# Nanobody edits against PilZ

The target is the pilus assembly protein PilZ from Nitrobacteraceae.

Target sequence: MDDNRRFPRREIGEPAHVSFNGVSLGCLLVNISEEGAAIEVDNTAYVPERFRLVTSGGVRDCRLVWIKQNRIGVAFDH

Starting nanobody, numbered sequentially: QVQLQESGGGLVQAGGSLRLSCAVSGSTRPIAAADWYRQAPGKQRELVASLEFAFGPEYADSVKGRFTITRDNAKNTVYLQMNSLKPEDTAVYYCHAALAIPRGDTENSDYWGQGTQVTVSS

A model of the two together, with the target as the first chain:
Amino acid sequence: MDDNRRFPRREIGEPAHVSFNGVSLGCLLVNISEEGAAIEVDNTAYVPERFRLVTSGGVRDCRLVWIKQNRIGVAFDH
Amino acid sequence: QVQLQESGGGLVQAGGSLRLSCAVSGSTRPIAAADWYRQAPGKQRELVASLEFAFGPEYADSVKGRFTITRDNAKNTVYLQMNSLKPEDTAVYYCHAALAIPRGDTENSDYWGQGTQVTVSS
């Protein structure tokens, strides 16, 4: 958990979870669109190539696209 | 060896324009996320513009409407078009980018450029 703002005055994202193989990891949902999401996690080494992203808006199947420090971009399956 | 190389900096009169480029060498993996940062002497580095997979560009309030971040997939290059430049925009500009992760790989693959100086005279 952190208040890592990328831009001044941008709001902090919402709590979410990375879910795979019976494991649930806490993360922060910082951006979302119909095509994908950006999340922040404490340790990106534990995040698999494919997982489910659990948010207040529901559950989405995801594929990892990029990692930049503790920030991860994913594509949603359609 | 993967490297990011910035170019396009220089000295420009206030009101002028510059286009910065950030190109990948040592890999054909496409840029999937890119940021431009700037740091003026004696100040903290600040995020100026960001372009990430699945989203439109985002900008710091101080540059919104004047700066535009774009990506050219064919050249695997990210640009920062800077219009209506002000003396306050004087800084070293840095590119920070992540390349798309190959299948089966989850290792961090982000890189920093060495920076390019932008100087705006009044």

All structures and outcomes here are computed, not measured, with each effect judged by comparing predicted interfaces.

## CDR3 and CDR2 contacts

Q: Binder P102 has no steady contact, T106 rests on target P48, E49 and L64, and S109 grazes target I67. Is the P102R, T106R, S109T variant likely to gain or lose affinity?

A: Likely to gain, so it becomes the running best. R106 hydrogen-bonds to the backbone of target T44 and V47 and keeps L64. T109 packs against I67 and bonds to its backbone, while R102 stays free. The added hydrogen bonds may explain the gain.

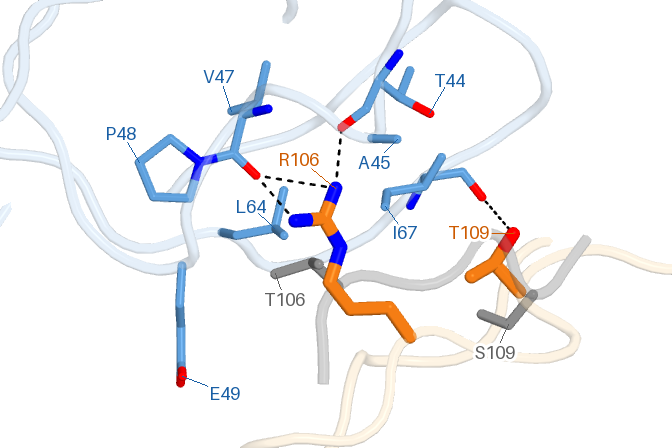
T106R and S109T near target T44, V47, L64 and I67, with old side chains gray, new ones orange and target residues blue. Throughout, dashed lines are the polar contacts of just the one model drawn; the text goes by what most predictions agree on, which may be fewer bonds.

Q: Binder S50 hydrogen-bonds to target R6 and touches F7. Is predicted binding impaired by S50D?

A: Yes, impaired, and the edit is dropped. D50 holds neither contact. Despite the nearby arginine, this spot probably suits a small neutral group better than a carboxylate.

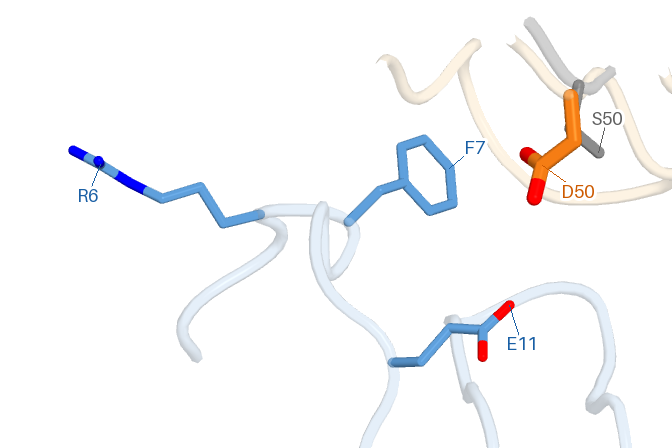
S50D with target R6, F7 and E11.

Q: Binder Y59 grazes target F7, L99 grazes V65 and W66, and G104 grazes E49. True or false: Y59L, L99W and G104E strengthen predicted binding.

A: False; it gets much weaker. W99 adds no packing, L59 and E104 lack steady partners, and binder R106 loses target L64. These modest changes do not readily explain so large a drop.

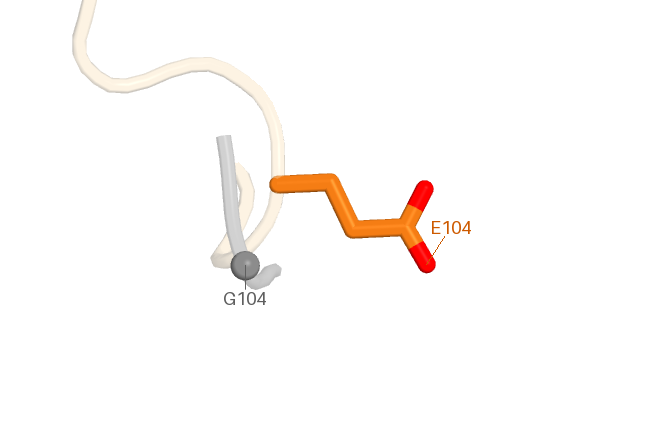
G104E, with the old binder laid onto the new pose and no target residue close enough to draw.

Q: Binder I101 packs on target V65, W66 and I67, pairing backbone to backbone with V65. Does I101K favour predicted binding or disfavour it?

A: Disfavours it. K101 keeps the backbone bond but trades target W66 for L64, which binder R106 loses. A charged tip probably suits this hydrophobic strand poorly.

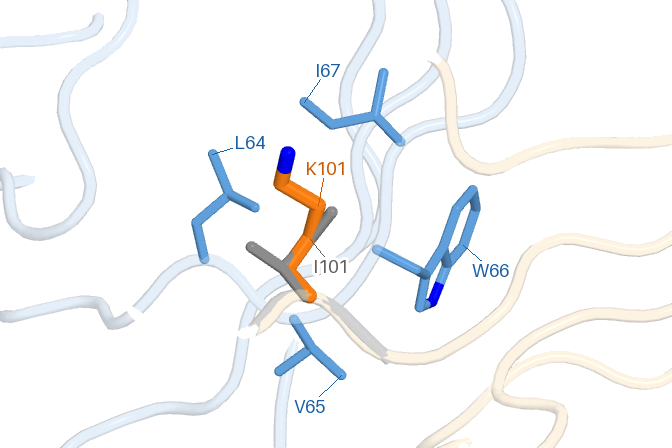
I101K beside target L64, V65, W66 and I67.

Q: Binder A54 touches target E35 and G36, and its backbone hydrogen-bonds to S33. If the running best acquires A54P, which way would predicted binding move?

A: Upward, and the edit is carried forward. P54 keeps the packing but loses the S33 bond, while binder F53 gains a backbone hydrogen bond to target W66. Proline may hold CDR2 in a shape that fits.

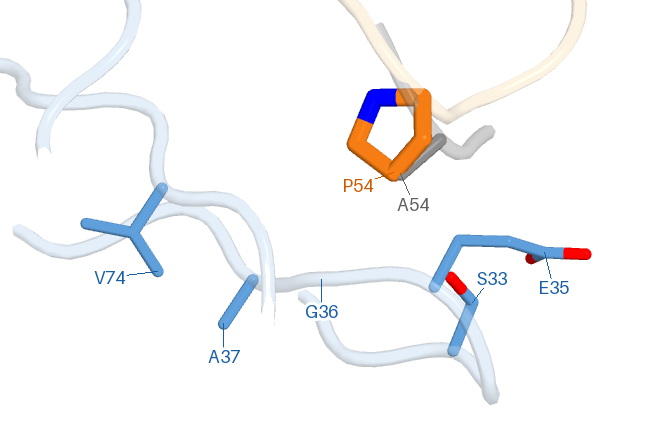
A54P near target S33, E35 and G36.

Q: Binder F55 lies against target N31, I32, S33, A37 and A38. Is F55Y likely to gain or lose affinity?

A: Likely to lose a great deal. Y55 hydrogen-bonds to target R71 but gives up I32, S33 and A37. The added hydroxyl seems to pull the ring out of a close fit that the new bond cannot replace.

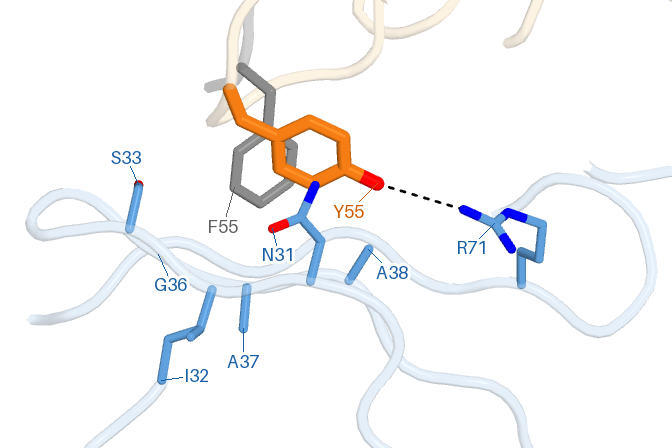
F55Y among target N31, I32, S33, A37, A38 and R71.

Q: Binder E58 touches target F7 near the like-charged E11, A100 grazes V65, and I101 packs on V65, W66 and I67. Is predicted binding impaired by E58M, A100Y and I101L?

A: Not at all; it is enhanced, and this becomes the running best. M58 packs on target F7, R10 and E11, Y100 settles on V65, and L101 adds L64. Binder D61 gains a salt bridge to target R9, though binder A60 leaves F7. Less repulsion and fuller packing may both help.

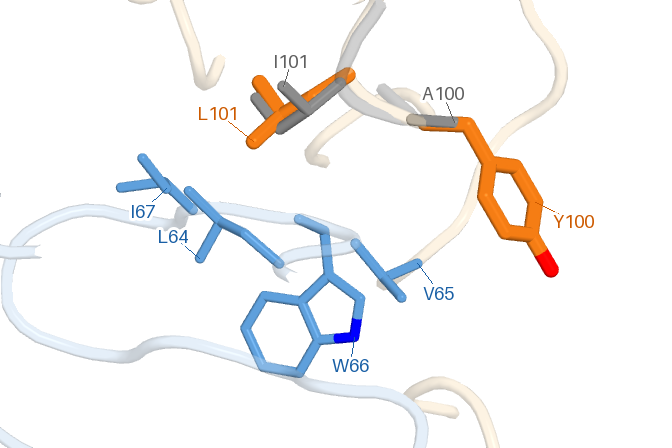
I101L and A100Y along target L64, V65, W66 and I67.

## The basic residues and the W66 surface

Q: Binder S50 contacts target R6 and F7, E52 touches W66 and forms salt bridges with R6, K68 and R71, and P57 is free. True or false: S50P, E52Y and P57H strengthen predicted binding.

A: False; it gets far weaker. Y52 still touches target W66 and hydrogen-bonds to R71, but the salt bridges vanish. P50 and H57 have no steady contacts, and binder L47 leaves target R6 and F7. Losing an acid amid positive charges is a plausible cause.

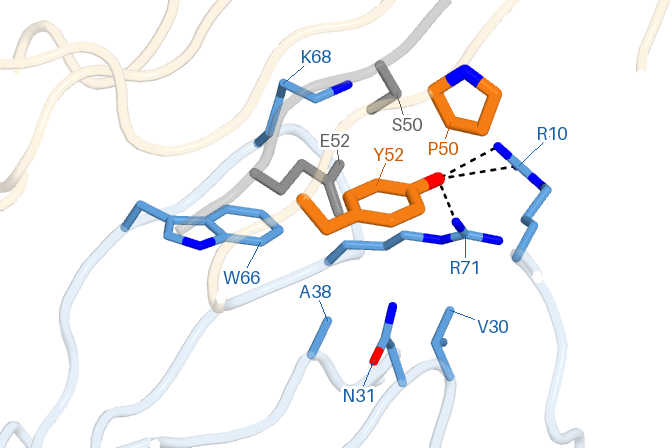
E52Y and S50P with target R10, W66, K68 and R71.

Q: Binder F53 packs on target V65, W66 and A75, A98 touches K68, and D110 contacts K68 and the Q69 backbone. Do F53L, A98D and D110E favour predicted binding or disfavour it?

A: Strongly disfavour it. D98 forms salt bridges with target R6 and K68, but the binder shifts. L53 loses packing on V65 and W66, E110 only grazes target N4, and binder D35 and E52 lose their bridges to K68 and R71, respectively. The added acid may compete with those already there.

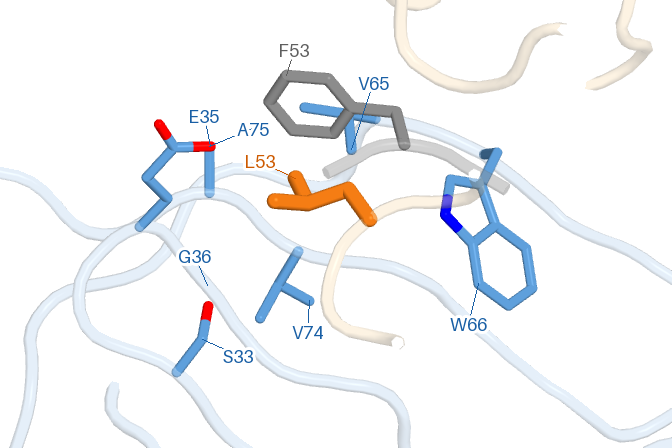
F53L near target E35, V65, W66 and A75.

Q: Binder F55 covers the target patch around S33 and A37, H96 touches K68 and Q69, and T109 touches I67. If the running best acquires F55T, H96N and T109F, which way would predicted binding move?

A: Sharply downward. N96 and F109 keep those partners, but T55 reaches only target N31. The pose shifts, and binder L47 and S50 leave target F7. Threonine is probably too small to replace the ring.

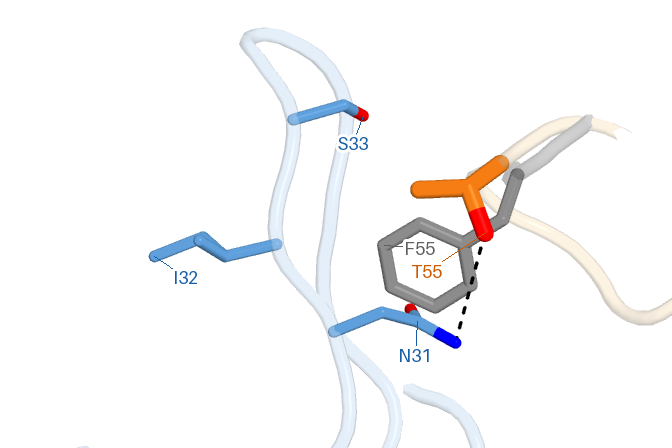
F55T near target N31, I32 and S33, with the old binder laid onto the new pose.

Q: Binder P54 rests on target E35 and G36, T109 on I67, and D110 on K68 and Q69. Is the P54H, T109V, D110W variant likely to gain or lose affinity?

A: Likely to lose heavily. In a shifted pose, H54 moves to target N31, V109 loses I67, and W110 merely brushes R6. Binder F53 also loses its bond to target W66, consistent with proline having supported that arrangement.

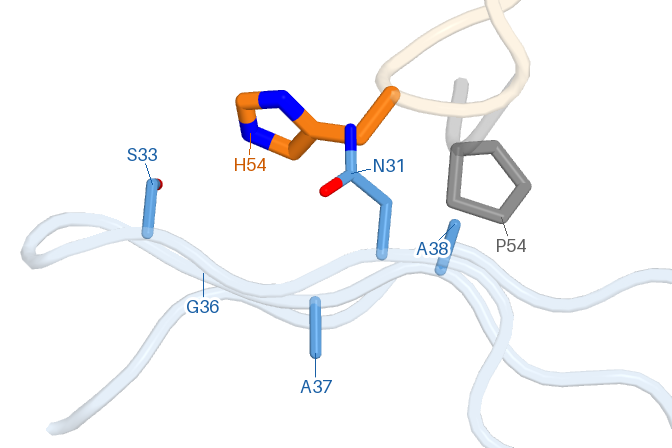
P54H near target N31, S33 and G36, with the old binder laid onto the new pose.

Q: Binder F55 spans target N31 to S33, A37 and A38, P57 is free, and Y59 grazes F7. Is predicted binding impaired by F55P, P57E and Y59G?

A: Yes, impaired. P55 keeps only target N31, E57 and G59 just brush R9, and the pose shifts. Lost ring packing is again a likely contributor.

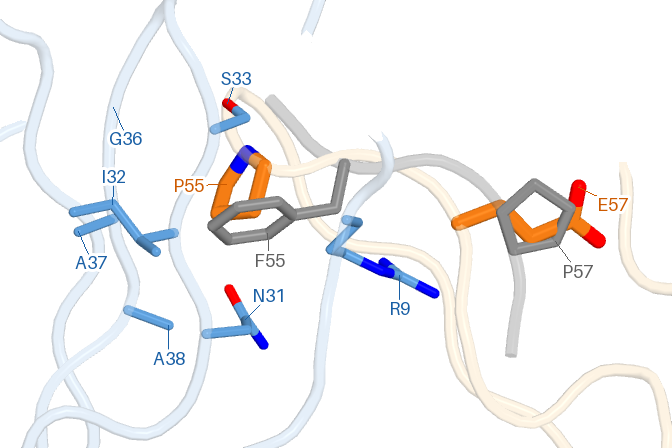
F55P and P57E with target R9, N31, S33 and A37.

## The L64 to I67 strand and its flanks

Q: Binder A32 touches target W66, F53 packs on V65, W66 and A75, and L101 lines L64 to I67. True or false: A32S, F53N and L101M strengthen predicted binding.

A: False; it gets much weaker. S32 and M101 preserve their contacts, but N53 retains only the backbone bond to target W66, and the binder shifts. A small polar side chain probably cannot cover this nonpolar surface.

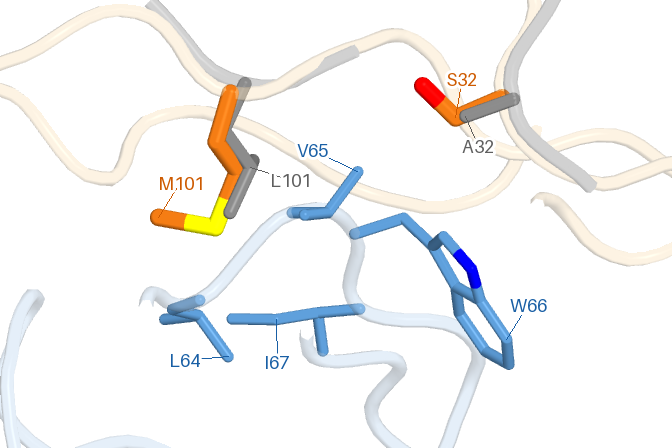
L101M and A32S beside target L64, V65, W66 and I67.

Q: Binder L101 lines target L64 to I67, D105 is free, and R106 bonds to the T44 and V47 backbone while touching L64 and I67. Do L101I, D105G and R106T favour predicted binding or disfavour it?

A: Disfavour it. I101 keeps the strand contacts and G105 stays free, but T106 has no steady partner. Binder D61 also loses target R9. Threonine likely lacks the reach of arginine.

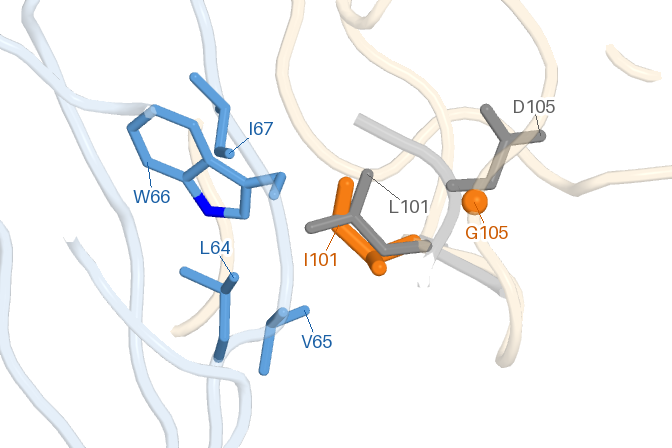
L101I and D105G with target L64, V65, W66 and I67.

Q: Binder S50 contacts target R6 and F7, L101 lines L64 to I67, and D110 contacts K68 and Q69. If the running best acquires S50Y, L101M and D110L, which way would predicted binding move?

A: Far downward. M101 keeps its contacts, but Y50 exchanges the R6 hydrogen bond for packing on target R9, and L110 loses the Q69 bond. Binder H96 leaves target K68 and Q69. Bulkier, less polar groups may disrupt this polar network.

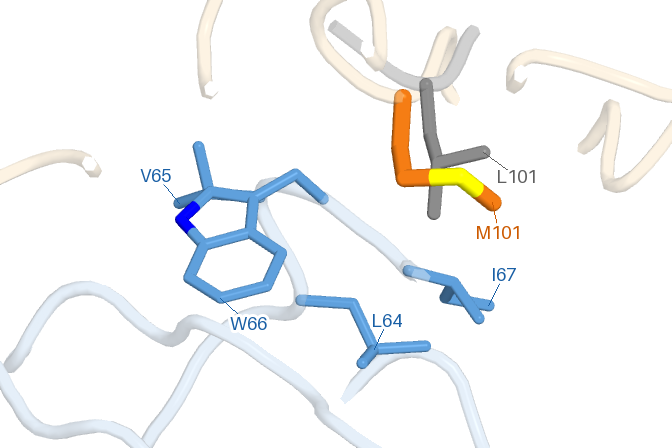
L101M against target L64, V65, W66 and I67.

Q: Binder F55 covers the target patch around S33 and A37, R103 grazes E49, and R106 bonds to the T44 and V47 backbone. Is the F55L, R103F, R106Y variant likely to gain or lose affinity?

A: Likely to lose substantially. L55 touches only target N31, F103 has no steady contact, and Y106 just skims E49. Losing both the ring packing and the arginine's bonds probably accounts for it.

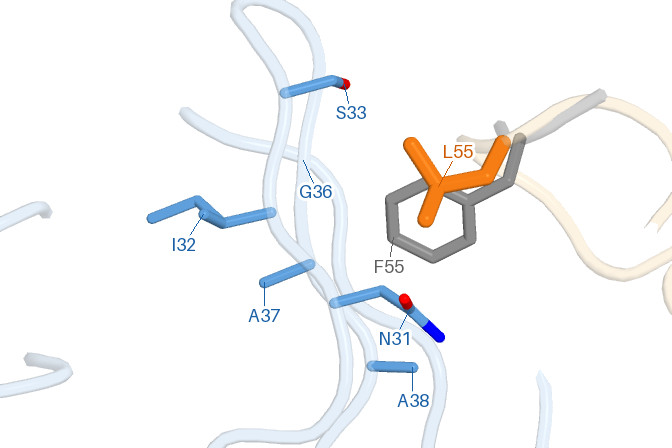
F55L near target N31, I32, S33, A37 and A38.

Q: Binder L101 lines target L64 to I67, R106 bonds to the T44 and V47 backbone, and D110 contacts K68 and Q69. Is predicted binding impaired by L101V, R106T and D110Q?

A: Yes, impaired. V101 and Q110 retain their contacts, but T106 touches only target L64, and binder T109 leaves I67. The missing arginine bonds are again a likely cause.

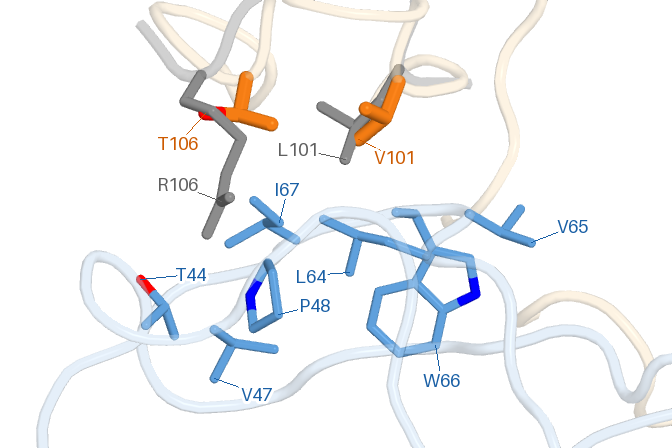
L101V and R106T with target T44, V47, L64 and I67.

Q: Binder P54 rests on target E35 and G36, Y100 packs on V65, and R106 bonds to the T44 and V47 backbone. True or false: P54R, Y100D and R106L strengthen predicted binding.

A: False; it gets far weaker. R54 forms a salt bridge with target E35, but D100 only grazes V65 and L106 makes no steady contact. The pose shifts, and binder F53 loses its W66 bond. The new charge pair apparently cannot offset these losses.

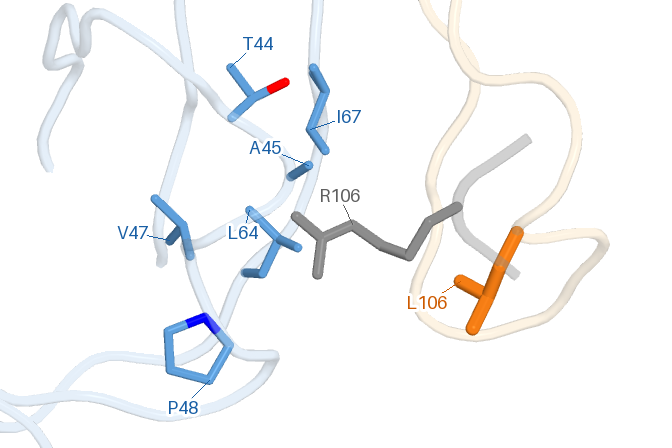
R106L near target T44, V47, L64 and I67.

## What PilZ wants from a binder

The best design carries A54P, E58M, A100Y, I101L, P102R, T106R and S109T. It is predicted to bind far better than the start, with a confidently modelled interface.

Final sequence: QVQLQESGGGLVQAGGSLRLSCAVSGSTRPIAAADWYRQAPGKQRELVASLEFPFGPMYADSVKGRFTITRDNAKNTVYLQMNSLKPEDTAVYYCHAALYLRRGDRENTDYWGQGTQVTVSS

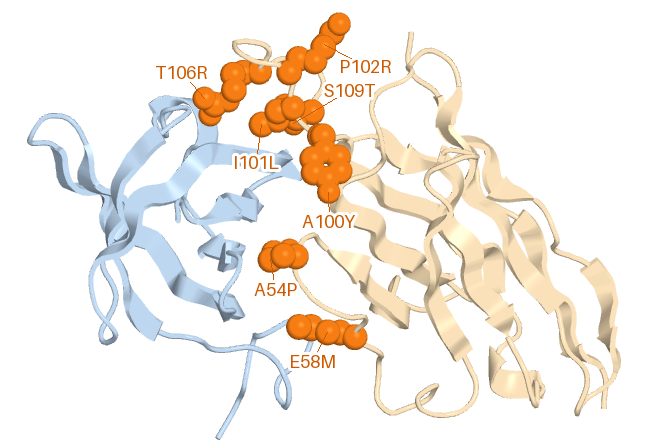
The final complex, with the target pale blue, the binder pale orange and the side chains that differ from the start as orange spheres.

In CDR2, the predictions favour phenylalanine at binder 55 against target N31 to S33, A37 and A38, where even tyrosine fits poorly. They favour proline at 54 and, less directly, phenylalanine at 53 against V65, W66 and A75.

Target R6, K68 and R71 are met by the binder acids D35 and E52, supported by a small, neutral S50 and by D110 beside K68. Methionine at binder 58 avoids a like charge near target E11.

Along target L64 to I67, the predictions favour a hydrophobic residue at binder 101 that keeps its backbone bond to V65, with Y100 and T109 alongside. Arginine at 106 supplies the reach and hydrogen-bond donors for the target T44 and V47 backbone. These CDR3 preferences, like those at 53, 58 and 110, rest mostly on grouped edits and are less certain.

The predictions advise against a charge at binder 50 or 101, replacing F55 or R106, and adding salt bridges at the expense of existing packing.